# Nanobody variants against enterobactin synthase component D

The starting design was a 120-residue nanobody (VHH) that sat with all three CDR loops against its target, enterobactin synthase component D from Gammaproteobacteria. All structures and binding outcomes here were computed rather than measured.

Target sequence: MYRDFLTKLASITLPEGGLFEIERYIDQSGQAVLAQCDFDLAGCDIDLAATLEVQVPASVQLSVKKRQVEFIAGRYLANLCLTELMGTPYTVGIGAHREPIWPDGLMGAISHTHERAMALVAKREAFPFVGIDVEHWLDRETSTQIGFDIHDHNELDLLVTQGLTLEAATSLIFSAKESLFKATFPFIGRYFGFESARVVEFDRGEQTLVLMLEASLARYCLGQNLFRCQCFLQASTVTTVILNSSLDRTVITQRK

Starting design: QVQLQESGGGLVQPGGSLRLSCAASGFPFFRFDMYWVRQAPEKGLEWVSTIDSIEGRTYYKDSVKGRFTVSRDNAKNTLYLQMNSLKPEDAAQYYCAAEYDVSEVILDYRGQGTQVTVSS

Modelled complex:
């Protein structure tokens, strides 16, 4: 899936686990690690935390099984990424609101669906902007009902004219903007809506798009207002990844 | 300001039906997982039902499966709970809640609640 973007590391198989297809990938510079897995909620419970050595705060212990499993899977994957980057076993910290506490000098993001989890962690000096998002495709009804809360006509047209269905285009734009939110939140520190970012370029062949963040927010992001996003369309899911240096805008200005 | 306002509670006979509504404002409703919790007298909060933000998948506590239906209207920023075949043990204050998980940073909100009373 990530052949030209990331290099696959040795697979992990748990002897007794609700998590499967546990895969890790590293970038060409060795400064970013992606981990992913699948899970079946019906086959998982809170005991997974003990098996995977994930600490679970009281708020998560009191949550529904779906939330418990998603938290445990995401944190396990984040711990795998940290262990790989740091060269020794490592556990991501837990904040007062369940947020991951990354070691100094690291950036990270976690995403999940009801059956899949992903984590991306990178060294801040190489990649200050780190975001990841995985979504099941929106159905047509949902895409029609909420599409214009996510995008405008121009954004949609960039994707649809390259052969994407309404559902795929809406899902991809949604996922890309979620990845952007995650990548920029450490700098902005507050909630902002989908209207604060716009898809300005899409290249289906290169599997990339470019998001433009409004100027009032970009000033908090080291002056960066253009963010490159890798896009991975699967049969039933979309995955988007932002792994950007502070000056990655040269990719856009050199395009013909 | 974030607001969640429940309505539709009331008095109903055993076996009866009620439809709860939760009107949301001040946040992008469609990005949030929505759920119903309830609290009976002298009991803690109990999760009832969840509906996912984008996929719209629904989840129910075993004791309400087949009787309750959660739904959402993202265009109207409204969450619903259709409660059928009500039992005395369903009597409680019902709250709607919203949760958004951003890299495991949780933004969550809860309403003031609406009372459901089941009596013969």
């Amino acid at each position: 899936m990530y052949r030209d973007f990331l290099t696959k590391l040795a697979s992990i198989t748990l002897p007794e686990g609700g998590l499967f297809e546990i895969e890790r990938y590293i970038d060409q510079s060795g400064q970013a690690v992606l981990a992913q897995c699948d899970f079946d909620l019906a086959g998982c419970d809170i005991d997974l935390a003990a098996t995977l050595e994930v600490q679970v705060p009281a708020s998560v212990q009191l949550s529904v099984k779906k939330r418990q499993v998603e938290f445990i899977a995401g944190r396990y994957l984040a711990n795998l990424c940290l262990t790989e980057l740091m060269g020794t076993p490592y556990t991501v910290g837990i904040g007062a609101h369940r947020e991951p506490i990354w070691p100094d000098g690291l950036m990270g993001a976690i995403s999940h669906t009801h059956e899949r989890a992903m984590a991306l962690v990178a060294k801040r000096e190489a990649f200050p902007f780190v975001g990841i998002d995985v979504e099941h495709w929106l159905d047509r009804e949902t895409s029609t009902q909420i599409g214009f809360d996510i995008h405008d006509h121009n954004e949609l047209d960039l994707l649809v004219t390259q052969g994407l269905t309404l559902e795929a285009a809406t899902s991809l734009i949604f996922s890309a903007k979620e990845s952007l939110f995650k990548a920029t939140f450490p700098f902005i520190g507050r909630y902002f809506g989908f209207e604060s970012a716009r898809v300005v370029e899409f290249d289906r062949g290169e599997q990339t798009l470019v998001l433009m963040l409004e100027a009032s927010l970009a000033r908090y992001c080291l002056g960066q207002n253009l963010f490159r996003c890798q896009c991975f369309l699967q049969a039933s899911t979309v995955t988007t990844v932002i792994l950007n240096s502070s000056l990655d805008r040269t990719v856009i200005t050199q395009r013909k | 300001q974030v607001q969640l306002q429940e309505s539709g509670g009331g008095l109903v006979q055993p076996g009866g039906s009620l439809r709860l509504s939760c009107a949301a404002s001040g946040f992008p409703f469609f990005r949030f997982d929505m759920y119903w919790v309830r609290q009976a007298p002298e009991k803690g909060l109990e999760w009832v039902s969840t509906i996912d933000s984008i996929e719209g998948r629904t989840y129910y506590k075993d004791s309400v499966k087949g009787r309750f239906t959660v739904s959402r209207d993202n265009a109207k920023n409204t969450l619903y709970l259709q409660m059928n075949s009500l039992k005395p043990e369903d009597a409680a204050q019902y709250y709607c809640a919203a949760e958004y998980d951003v890299s495991e940073v949780i933004l969550d909100y809860r309403g003031q609640g609406t009372q459901v009373t089941v009596s013969s």

Numbering runs sequentially along each chain, without an antibody scheme. In CDR1, F30 lay in a hydrophobic patch formed by target I146, I150, F174 and F194, while R31 made a salt bridge with target E178 and D33 paired with target K66 and R67. CDR2 rested against target K66, H114, L138 and F174. CDR3 stretched from target R67, R98 and E99 to the helical residues E178, F181 and K182.

Each round was built on and compared with the baseline, meaning the best design up to that point. Edits always refer to the binder.

Round 1. E55S in CDR2 left predicted binding about the same. E55 had lain against target H114 and hydrogen-bonded to it, whereas the shorter serine kept no consistent contact. That interaction apparently contributed little, and the starting design remained the baseline.

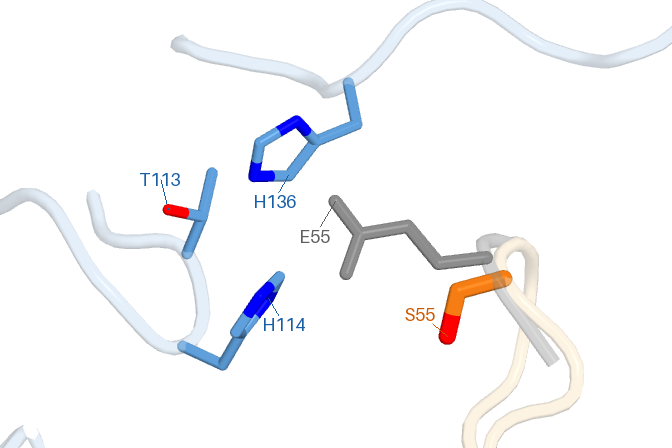
E55S near target T113, H114 and H136, with the old side chain in gray, the new one in orange and target residues in blue. These views use one predicted model apiece and draw its polar contacts as dashes; the text counts only contacts that most of the models share.

Round 2. V102F and S103V in CDR3 came out level with the baseline and were not kept. The larger F102 touched the same target residues as valine had, F181 and K182. Position 103 went from grazing target P100, G108 to I110 and K182 to grazing target E99, and binder D101 lost its hydrogen bond to target H112. The added hydrophobic bulk seemed to find no substantial new partner.

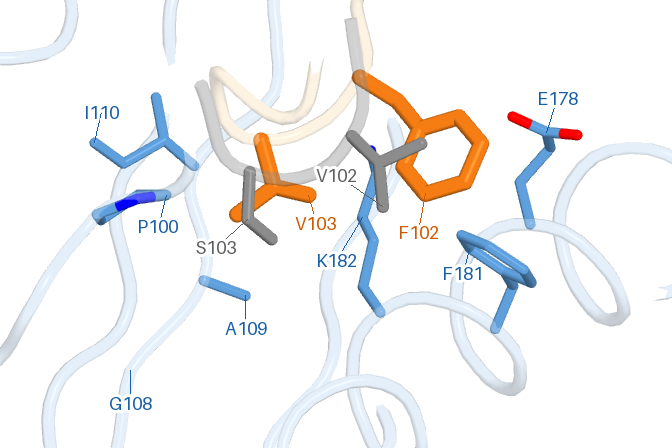
V102F and S103V among target P100, A109, I110, F181 and K182.

Round 3. Y59H in CDR2 with S103M in CDR3 was predicted to be harmless, without improving on the baseline. Methionine reached target F181, K182 and F185, but H59 gave up the tyrosine's contact with target K66. Binder D101, V102 and V105 also lost their respective interactions with target H112, F181 and E99. Gains and losses may have cancelled, and neither edit was retained.

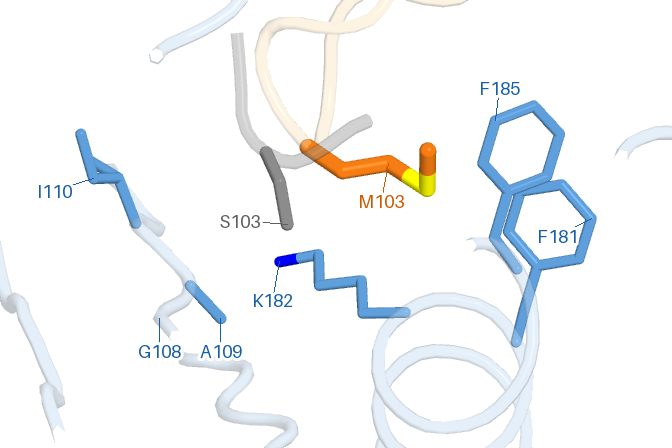
S103M beside target A109, I110, F181, K182 and F185.

Round 4. With D52E in CDR2 and E104G in CDR3, the modelled interface improved, and both edits entered the baseline. D52 had only brushed target K66; the longer glutamate lay against it and formed a salt bridge, despite approaching the like charge of target E70. G104 preserved the backbone-to-backbone hydrogen bond with target E99 while giving up contacts with target F71, P100 and I110. Binder V102 gained target F185, though the salt bridges from binder D33 to target K66 and binder D101 to target R67 disappeared. Longer reach at 52 or a more flexible CDR3 could explain the gain, but neither edit was tested alone.

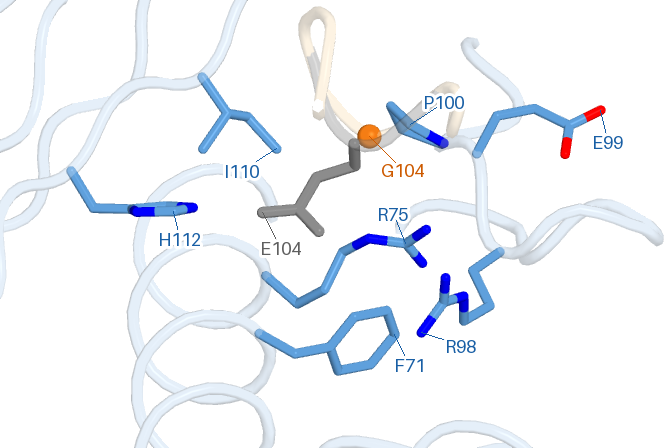
E104G with target F71, E99, P100 and I110.

Round 5. Y100L in CDR3 made no appreciable difference by the score. Tyrosine had hydrogen-bonded to target E178 and leaned on both it and F181. Leucine, whose side chain cannot make that bond, met target Y191 instead, which may have compensated. The baseline kept Y100.

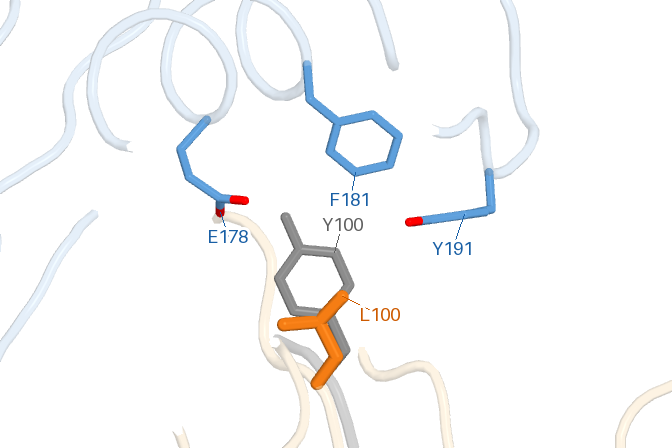
Y100L with target E178, F181 and Y191.

Round 6. The CDR2 pair I54L and E55R was neutral in the prediction and was set aside. L54 maintained the contact with target L138 and added F174. R55 touched target H136, as glutamate did in this baseline, and added a hydrogen bond to the backbone of target W137. The contacts did not explain why these additions brought no advantage.

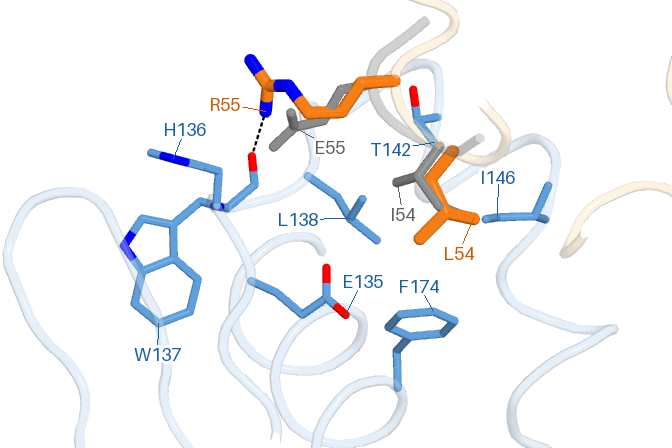
I54L and E55R alongside target H136, W137, L138 and F174.

Round 7. R31Y in CDR1 was predicted to diminish binding and was dropped. Arginine had lain against target F174, E178 and F194, with a salt bridge to E178. The tyrosine could not be placed reliably, so its contacts were unknown. Loss of the positive charge opposite target E178 was a plausible cause.

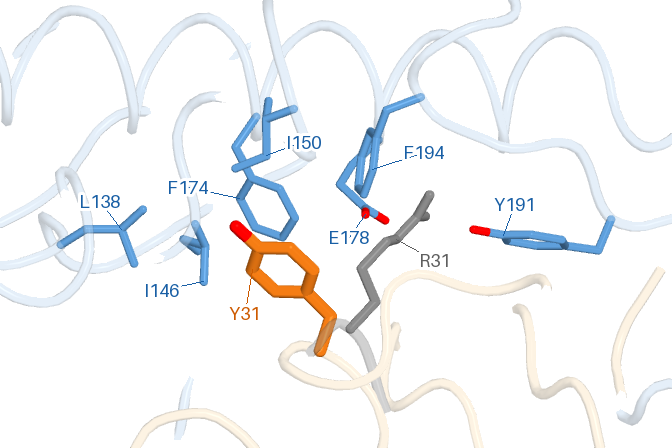
R31Y near target F174, E178, Y191 and F194.

Round 8. R31M, combined with V105E in CDR3, came out behind in the prediction, leaving the baseline unchanged. Methionine retained only target F194, losing F174 and the E178 salt bridge. E105 touched target E99 and F185 as valine had, and binder D101 regained its salt bridge with target R67. Together with round 7, this suggested that position 31 needed its charge, although placing a glutamate beside acidic and aromatic target residues may also have cost something.

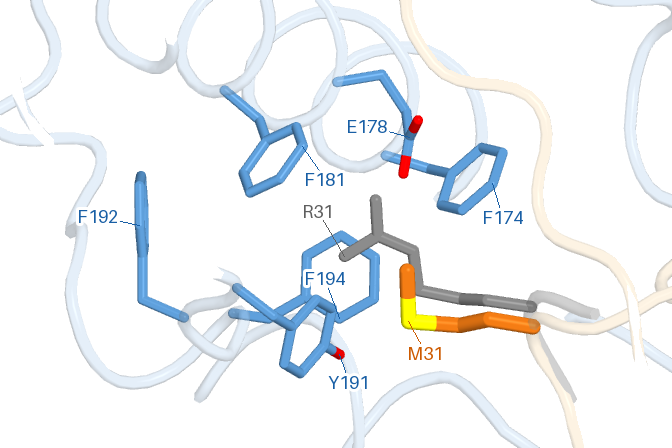
R31M with target F174, E178, F181 and F194.

Round 9. E55Q was predicted to boost binding and was carried forward. Glutamine stayed against target H136 and added a hydrogen bond to its backbone. Binder framework residue N74 gained contact with target I146, while binder V102 lost target F185. An amide can donate a hydrogen bond where a carboxylate cannot. Because serine and arginine had also removed the negative charge without benefit, albeit in other backgrounds, glutamine's particular fit seemed a likelier explanation than charge alone.

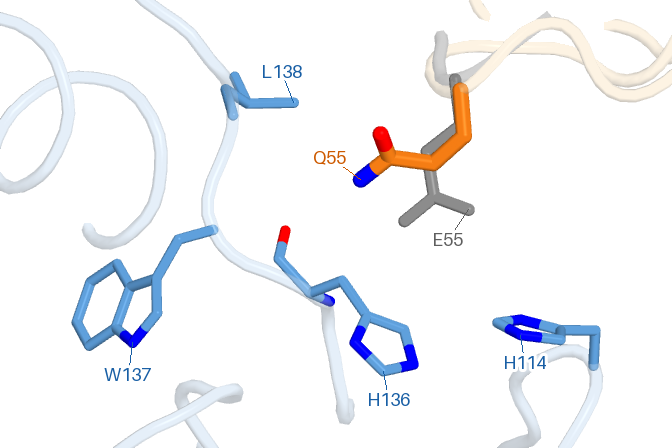
E55Q next to target H114, H136, W137 and L138.

Round 10. L107Y in CDR3 tied approximately with the baseline in the prediction and was not adopted. Tyrosine kept leucine's contact with target Y191 and also reached F185. Elsewhere, binder E52 no longer sat close to target E70, but binder F30 lost target I146 and I150, perhaps offsetting any benefit.

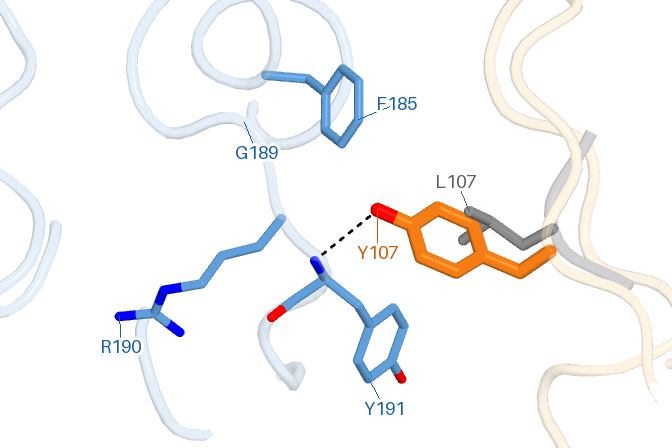
L107Y beside target F185, G189, R190 and Y191.

Round 11. E52Y was inferior by the score, so E52 stayed. Tyrosine still lay against target K66, but a hydrogen bond replaced the salt bridge. Binder Y59 lost target K66 and binder N74 lost target I146, although V102 recovered target F185. The lysine appeared to favor an acidic partner long enough to reach it over a bulky neutral ring.

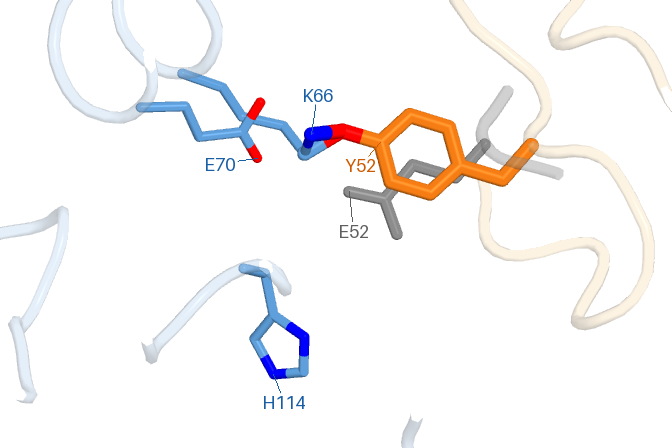
E52Y with target K66, E70 and H114.

Round 12. F29V in CDR1 and E99W in CDR3 came out far ahead in the prediction, and both joined the baseline. Neither residue at position 29 had a consistent target contact. Binder position 99 lost its salt bridge with target R67 but remained against it, and an indole ring can offer arginine a broad surface for cation–π interaction. CDR1 contacts also shifted: F27 gained target Y191, P28 moved from target Y191 to F194, and R31 hydrogen-bonded to the backbone of target F192. Binder I106 lost target R98. The large gain could have come from the tryptophan, from CDR1 resettling around the smaller V29, or from both.

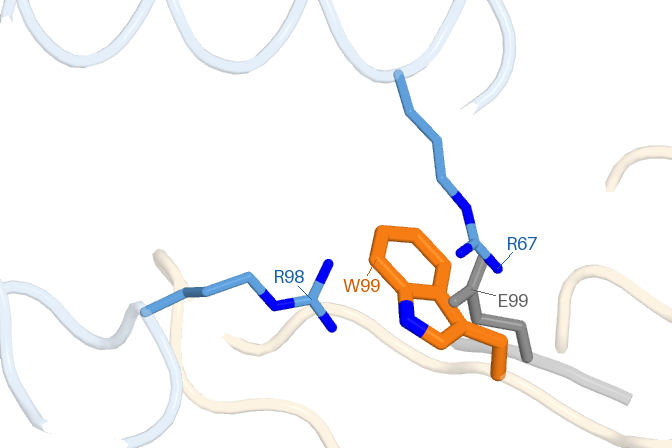
Binder E99W beside target R67 and R98.

Round 13. Under F32E in CDR1 and S103E in CDR3, the modelled interface deteriorated, and both were discarded. F32 had rested on target Y191; glutamate lost that contact and put a negative charge near target E178. E103 kept target A109 and I110 and reached K182, but lacked the hydrogen bond that serine made to the I110 backbone in this baseline. Binder Y100 and L107 lost packing with target E178 and F185 respectively, while Q55 gained it with target H136. Charge repulsion and the missing hydrogen bond were both plausible causes.

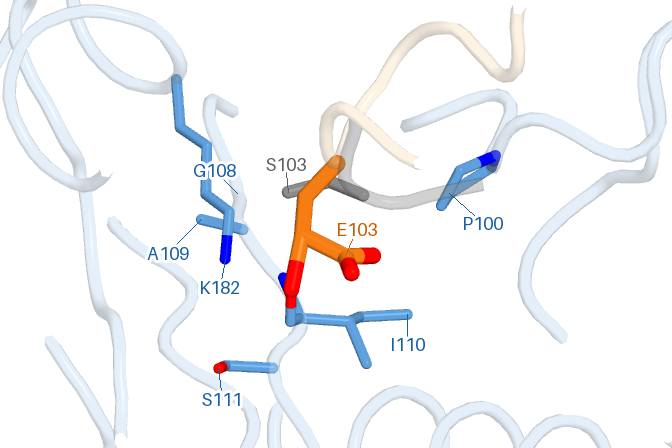
S103E among target G108, A109, I110 and K182.

Round 14. F30V in CDR1 with W99Y in CDR3 was predicted to be harmful, and the baseline stood. F30 had spanned target I146, D149, I150 and F194, whereas valine reached only I146. Y99 stayed against target R67 and added a hydrogen bond to target R98. Binder E52 lost its packing against target K66 and its proximity to E70, and binder L107 lost target F185. Poorer coverage of the hydrophobic patch was a likely cost, though the smaller ring at 99 may have shared responsibility.

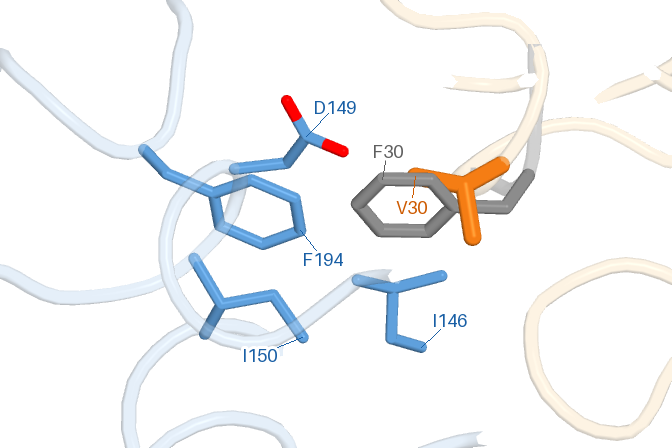
F30V with target I146, D149, I150 and F194.

The best design overall was the one from round 12. It carried F29V, D52E, E55Q, E99W and E104G, was far superior to the start by the score, and had a confidently predicted interface.

Final design: QVQLQESGGGLVQPGGSLRLSCAASGFPVFRFDMYWVRQAPEKGLEWVSTIESIQGRTYYKDSVKGRFTVSRDNAKNTLYLQMNSLKPEDAAQYYCAAWYDVSGVILDYRGQGTQVTVSS

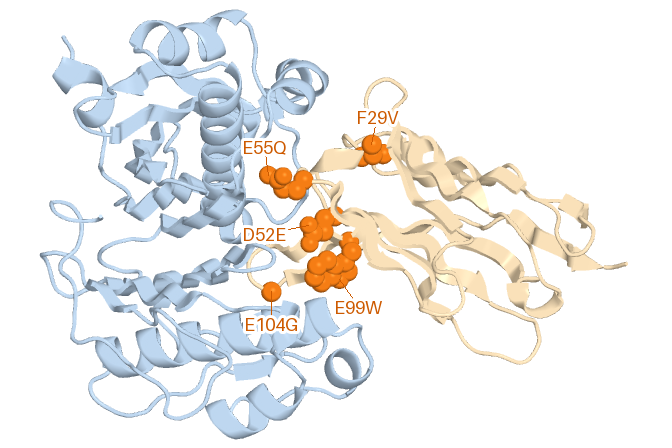
The whole final complex, with the target in pale blue, the binder in pale orange and side chains that differ from the start as orange spheres.

Against this target, the predictions favored a CDR1 with a large hydrophobic residue at 30 covering target I146, I150 and F194, arginine at 31 opposite target E178, and an aromatic ring at 32 against target Y191. In CDR2 they favored glutamate at 52 to reach target K66 and glutamine at 55 to bond with the target H136 backbone. The preferred CDR3 had tryptophan at 99 against target R67 (accompanied by valine at 29), small residues at 103 and 104, and hydrophobic side chains at 102 and 107 over target F181 and F185. Single edits supported the preferences at 31, 52 and 55; the others rested mainly on paired edits or contacts.

The predictions disfavored uncharged replacements at binder positions 31 and 52 and, less certainly, a smaller residue at 30 or an acid at 32 near target E178. Extra hydrophobic bulk at 102, 103 or 107 was tolerated but brought no predicted gain.